Side-chain replacements in a nanobody against isonitrile hydratase

The target was a bacterial isonitrile hydratase: MRIAFLLFPALTQLDLTGPAQVLARLGGDARLDLVWRSLDPVMTDAGFAILPTATFDDVKAADLLCIPGGIGVNAVIADDDAMTWVERVGTDASWVTSVCTGSLILGAAGLLRGHRATSHWAWREMLPLFGAIPTAERVVVDRNRVTGGGVTAGIDFALSLTALLRGEDHARAVQLSMEYDPAPPFDAGSPSRAGKALVADFQARMARLAPGREEELRALASKRGFAAL

The starting nanobody, numbered sequentially along its chain, was: QVQLQESGGGLVQPGGSLRLSCTASESTVRFLYAGWYRQISGKERELVARIIVGSGRSDYSDSVKGRFTITRDNTKNTVYLQMNSLKRGDTAVYYCNAILAEDYFKFMIWGQGTQVTVSS

Predicted starting complex, target first:
Amino acid sequence: MRIAFLLFPALTQLDLTGPAQVLARLGGDARLDLVWRSLDPVMTDAGFAILPTATFDDVKAADLLCIPGGIGVNAVIADDDAMTWVERVGTDASWVTSVCTGSLILGAAGLLRGHRATSHWAWREMLPLFGAIPTAERVVVDRNRVTGGGVTAGIDFALSLTALLRGEDHARAVQLSMEYDPAPPFDAGSPSRAGKALVADFQARMARLAPGREEELRALASKRGFAAL
Amino acid sequence: QVQLQESGGGLVQPGGSLRLSCTASESTVRFLYAGWYRQISGKERELVARIIVGSGRSDYSDSVKGRFTITRDNTKNTVYLQMNSLKRGDTAVYYCNAILAEDYFKFMIWGQGTQVTVSS
Repeated sequence: MRIAFLLFPALTQLDLTGPAQVLARLGGDARLDLVWRSLDPVMTDAGFAILPTATFDDVKAADLLCIPGGIGVNAVIADDDAMTWVERVGTDASWVTSVCTGSLILGAAGLLRGHRATSHWAWREMLPLFGAIPTAERVVVDRNRVTGGGVTAGIDFALSLTALLRGEDHARAVQLSMEYDPAPPFDAGSPSRAGKALVADFQARMARLAPGREEELRALASKRGFAAL
Repeated sequence: QVQLQESGGGLVQPGGSLRLSCTASESTVRFLYAGWYRQISGKERELVARIIVGSGRSDYSDSVKGRFTITRDNTKNTVYLQMNSLKRGDTAVYYCNAILAEDYFKFMIWGQGTQVTVSS
């Protein structure tokens, strides 16, 4: 079983490394590849780089495709080579998956049309641009599309995926082996829990520091042949 | 709105030197990563040099290795590309790309580009 993660500049590294740590424990013949256009180090949003294990030319197909998200998502959607690879691999994959805003890349590749899907809470309502049905759950399973919410949801997502691939007993063993029993010290992990003021502060900062990100995504969707909403 | 202000481009003869600079417009932001990319007319944009701010590690494309040096000055919130022994094939628009942070919030931004022309 080949598991291919798209690795791209400015990804949220935990969107990749969280599920990768879980899926590295699938056992059997499961193998993980971190795929980019070259083997040069890929800069993450966390101030360090990750080395790809393979290139687009090395990986023509995969049994499971996983797309992380991050501030580099729009750049990936604008990258014809990357999108051709996502389309090709995703079309033939047994499992087509994402974490966080990685679902926007899947959507832009045409892989979420008519599917229930989720994303990071701040971006989930953009999924209809690509014909996807936004679903406010931490992990959404719709046929062979499995999408996780923001960042840390990637660990939950990967455990759910492990249960689909290896059964619930194996997934529980992996969960225990990772000591995955979160006890967050605060209750601000979602918009409804964080309260309106904290959500508004986050949205205001996003608008000031990253203006036009939504409009750019809409323009990219239009350029790729999706209807305006 | 935060911007990357690029400068230092221009016309230079083969064998000459230029120094590009890229400055973040607001003092509340800091570089996590910076890279210089170039777009040669009719070609895709390509990485030239990059610096990882935390470690200070620099990486270069093979075509510029030994001739170009990327550095930064934290006190000026600026990243530099020193370009020596310039060749006609280095003629391109050079773009600064950065991952920046303001407190916990991270974002990626491109500069407007600056033209470098190597011609006699």

All structures and binding outcomes here were predicted by a computer model, and none was measured.

1. Replacing L with G at position 32, Y with F at 33, E with P at 102 and F with G at 107 greatly reduced predicted binding, so the starting nanobody remained the parent sequence. In its CDR3 loop, E102 had formed salt bridges with target R205 and R208, and both E102 and F107 had rested against target L209. In CDR1, Y33 had met target M43, while L32 had grazed target D45. The variant could not be placed reliably on the target. Losing a charge and an aromatic ring may have mattered, but no replacement could be singled out.

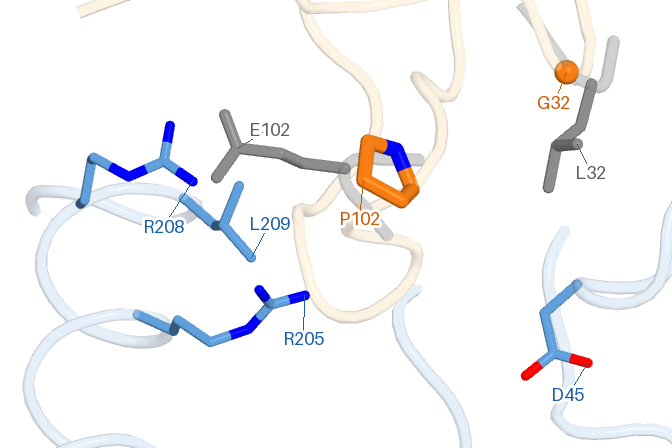
E to P at position 102 and L to G at 32, with old side chains in gray, new ones in orange and target D45, R205, R208 and L209 in blue. In every panel, a dashed line is a polar contact in that particular model; the text goes by what most predictions agree on, which may be fewer bonds.

2. F to L at position 105 with M to L at 108 gave a predicted loss and was discarded. L105 met the same helical patch as the phenylalanine (target F202, R205, M206 and L209), and L108 kept target I71 while adding A10. Binder D103 gained a salt bridge to target R205, but binder K106 lost its hydrogen bond to the backbone of target D45. These mixed changes did not clearly explain the loss.

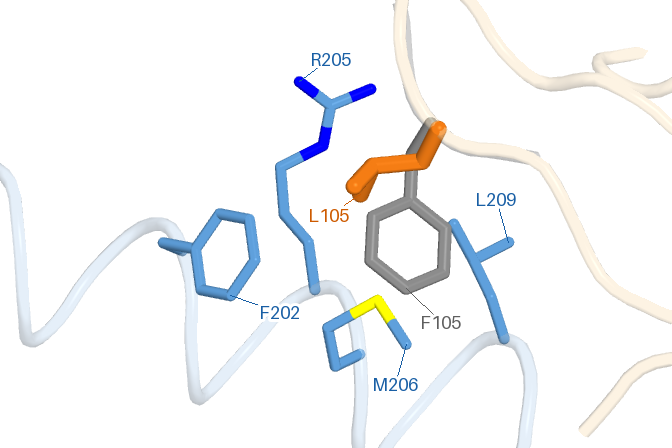
F to L at position 105, beside target F202, R205, M206 and L209.

3. With G to A at position 54 and K to T at 106, predicted binding was essentially unchanged, and the parent sequence was retained. Position 54, in CDR2, made no lasting contact in either form. The shorter T106 only brushed target D45 and I71, giving up the lysine's hydrogen bond. Binder E26 also lost its salt bridge to target R208, while binder Y104 gained hydrogen bonds to target D201 and R205, which may have compensated.

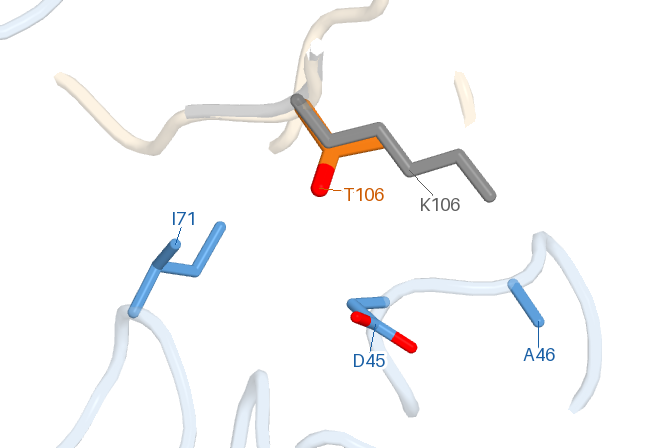
K to T at position 106, near target D45, A46 and I71.

4. The variant with Y to V at position 33 and F to Q at 107 was expected to be a much weaker binder and was dropped. The two rings had lain against target M43 and L209, respectively, and no dependable complex emerged without them. Polar glutamine was plausibly a poor partner for leucine, although its effect could not be separated from that of the valine.

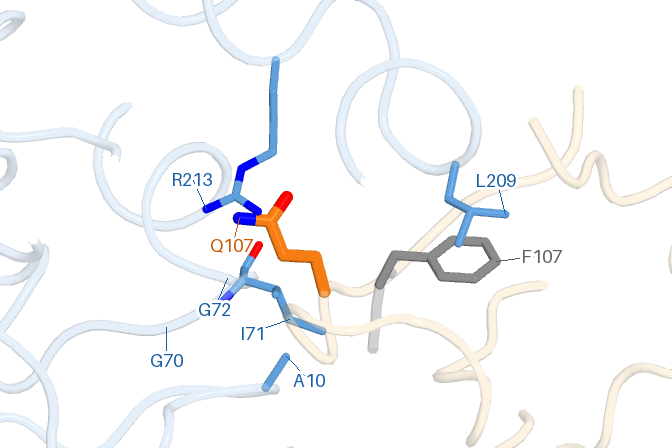
F to Q at position 107, overlaid on the parent's pose, with target A10, I71, L209 and R213.

5. E to D at position 26 and F to L at 107 produced a large predicted loss, and neither was kept. In the parent sequence, E26 of CDR1 had paired with target R208, and F107 had touched target L209. Both replacements preserved the broad character of the side chain while reducing its reach, yet the model found no convincing binding orientation, leaving the cause uncertain.

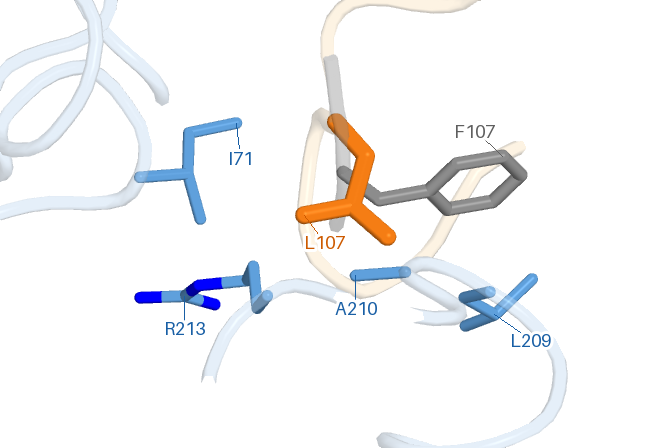
F to L at position 107, with target I71, L209, A210 and R213.

6. F to L at both positions 105 and 107 left predicted binding about the same, and the parent sequence stood. L105 maintained the contacts with the target helix, whereas L107 only skimmed target I71 and L209. The salt bridge from binder E26 disappeared, but binder V2, I99 and D103 gained contacts with target L209, M43 and R205, respectively. Leucine was thus tolerated at both positions in this pairing, suggesting that the losses in variants 2 and 5 depended on the accompanying replacements.

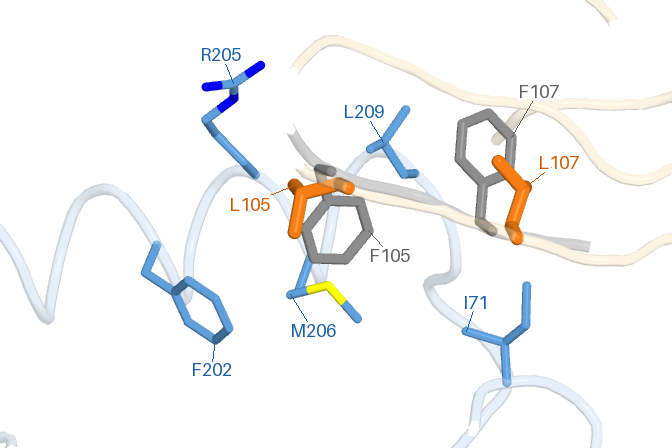
F to L at positions 105 and 107, with target I71, F202, R205, M206 and L209.

7. Y to Q at position 33 with D to S at 103 improved predicted binding, and this variant became the parent sequence. Q33 touched target M43 and T44 only lightly, and S103, like the aspartate, scarcely reached target R205. Binder R50 now lay against target M43, binder I99 traded target A10 for I71, and binder Y104 gained a hydrogen bond to target D201. Removing the bulky tyrosine may have let its neighbors settle differently, though the serine could also have contributed.

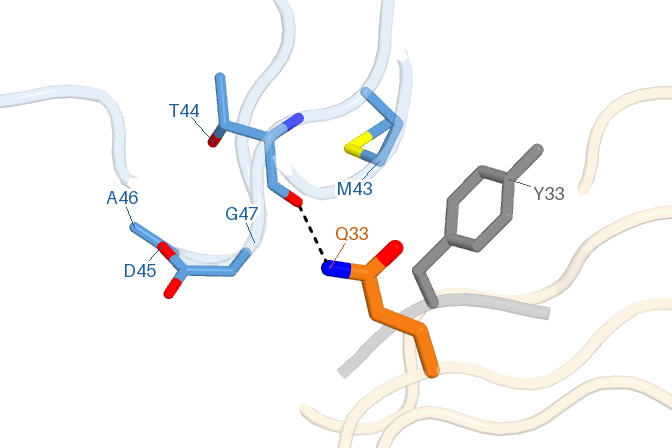
Y to Q at position 33, beside target residues M43 through G47.

8. A variant combining L to V at position 32, Q to N at 33, R to W at 50 and D to E at 59 outperformed the parent sequence in silico and took its place. Where R50 of CDR2 had met only target M43, W50 covered P41, M43 and A49, a nonpolar patch likely to suit a broad indole ring. N33 also settled against target M43, V32 grazed target D45, A46 and G47, and position 59 stayed out of steady contact. The gain came despite loss of the salt bridge from binder E26 and a hydrogen bond from binder Y104 to the backbone of target F202.

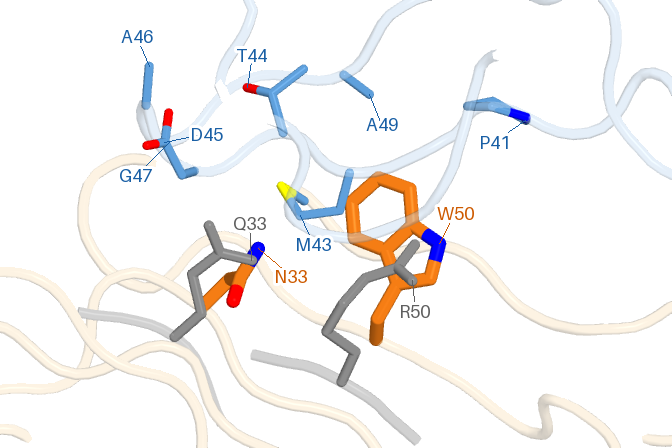
Q to N at position 33 and R to W at 50, with target P41, M43, D45 and A49.

9. After A to I at position 34 and V to A at 53, the nanobody was predicted to bind more tightly, and both replacements entered the parent sequence. Neither position held a stable target contact before or after. Binder I99 lost target I71, while framework E44 gained contact with target D79 and a hydrogen bond to the backbone of target D80, despite the like charges. The effect was presumably indirect, perhaps through a shift in loop shape or binding angle.

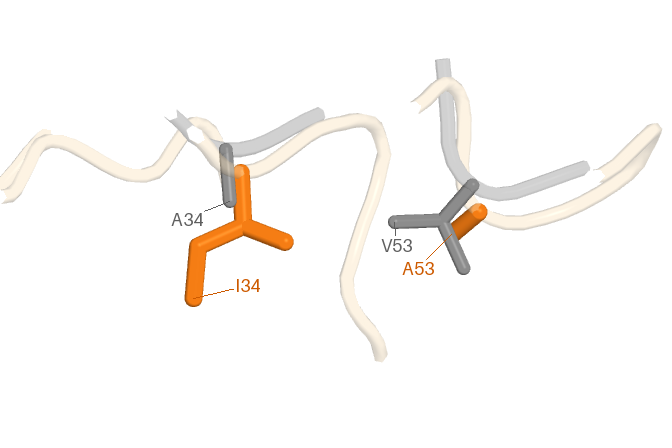
A to I at position 34 and V to A at 53, with no target residue near enough to show.

10. Predicted binding fell sharply with N to Y at position 33, W to R at 50, F to I at 105 and K to G at 106, and the variant was rejected. It altered the residues facing target M43, the helix around target M206 and the backbone of target D45 all at once. No reliable complex was obtained, so the loss could not be apportioned.

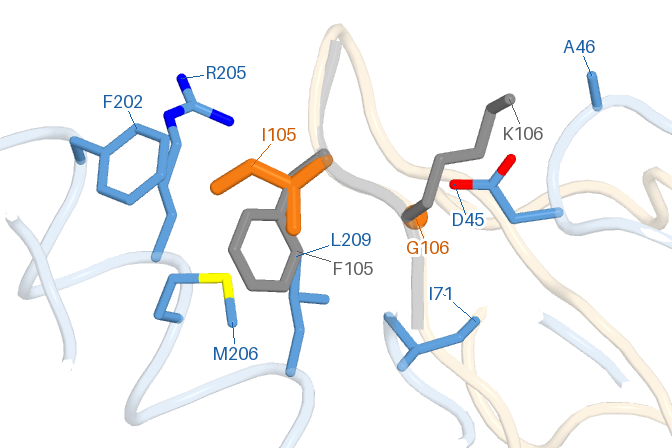
F to I at position 105 and K to G at 106, with target D45, I71, F202, R205, M206 and L209.

11. The combination of N to T at position 33, Y to H at 104, F to L at 105 and F to V at 107 underperformed badly in silico and was set aside. None of the new residues kept a steady hold on the target. Binder Y104 had hydrogen-bonded to target D201 and the F202 backbone while leaning on F202 and R205. Shrinking it together with both phenylalanines may have left too little surface against that helix, although position 33 also lost target M43.

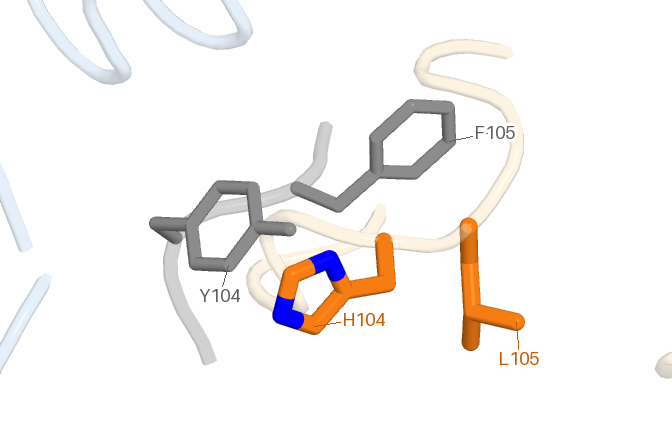
F to L at position 105 and Y to H at 104, with the parent overlaid on the new pose and no target residue within drawing range.

12. V to L at position 32 and W to R at 50 caused a large predicted loss and were not adopted. Position 32 remained in marginal contact. R50 hydrogen-bonded to the backbone of target P41 but gave up the tryptophan's coverage of target P41, V42, M43 and A49. Binder E44 also lost its contact with target D79 and its hydrogen bond to D80. The lost nonpolar coverage made position 50 the likelier cause.

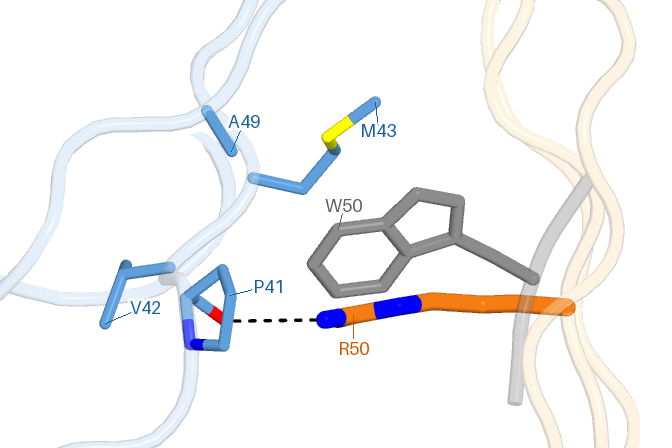
W to R at position 50, with target P41, V42, M43 and A49.

13. With N to F at position 33, Y to N at 104, F to I at 105 and F to V at 107, the nanobody was predicted to bind far more weakly, and the parent sequence was kept. N33 had contacted target M43, and the three rings had covered the target helix from F202 to L209. No trustworthy bound structure emerged, but the result echoed variant 11, which removed the same rings.

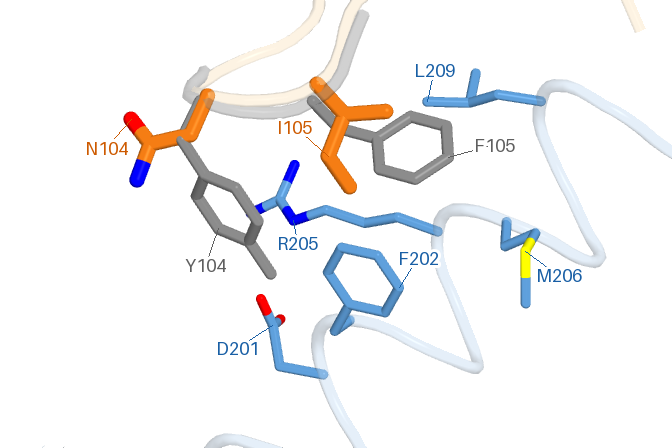
Y to N at position 104 and F to I at 105, overlaid on the parent's pose, with target D201, F202, R205, M206 and L209.

14. W to R at position 50 with F to I at 105 strongly reduced predicted binding and was not carried forward. I105 kept the phenylalanine's partners, whereas R50 retained only target M43. Binder E44 lost the same interactions as in variant 12, although binder N33 gained a hydrogen bond to the backbone of target T44. Arginine at 50 was common to variants 10, 12 and 14, implicating the loss of tryptophan, though it was never tested alone.

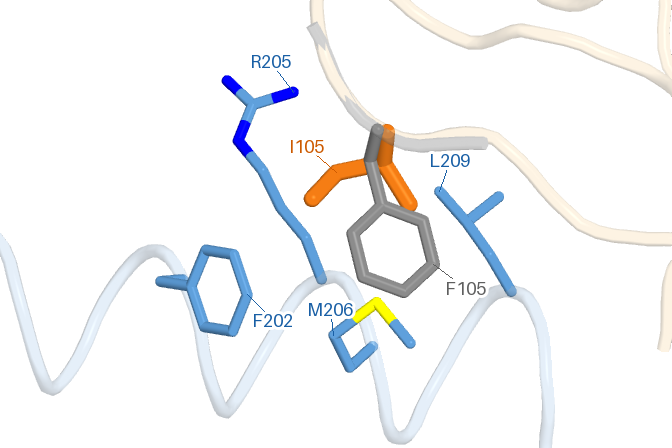
F to I at position 105, beside target F202, R205, M206 and L209.

Variant 9 was the best design and was predicted to bind far more tightly than the starting nanobody. It carried V32, N33, I34, W50, A53, E59 and S103: QVQLQESGGGLVQPGGSLRLSCTASESTVRFVNIGWYRQISGKERELVAWIIAGSGRSEYSDSVKGRFTITRDNTKNTVYLQMNSLKRGDTAVYYCNAILAESYFKFMIWGQGTQVTVSS

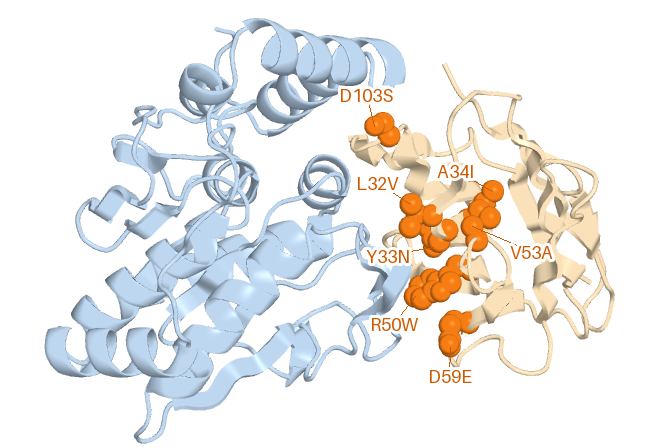
The final complex, with the target in pale blue, the nanobody in pale orange and side chains that differ from the start as orange spheres.

Overall, the predictions favored a binder that covered two main patches. At target P41, V42, M43 and A49, they favored a broad aromatic residue at binder position 50, supported by a compact amide at 33 and nonpolar I52. The pair I34 and A53 appeared to help indirectly. Along the target helix from D201 to L209, the favored CDR3 offered acidic E102 to the arginines, a hydrogen-bonding ring at 104 and hydrophobic side chains at 105 and 107, where a pair of leucines was tolerated in the starting sequence. Binder I99 and M108 added nonpolar contact around target A10, while the salt bridge from binder E26 appeared dispensable. The changes to avoid, each seen only alongside other replacements, were restoring arginine at 50, placing glycine, glutamine or valine at 107, and removing the rings at 104, 105 and 107 together.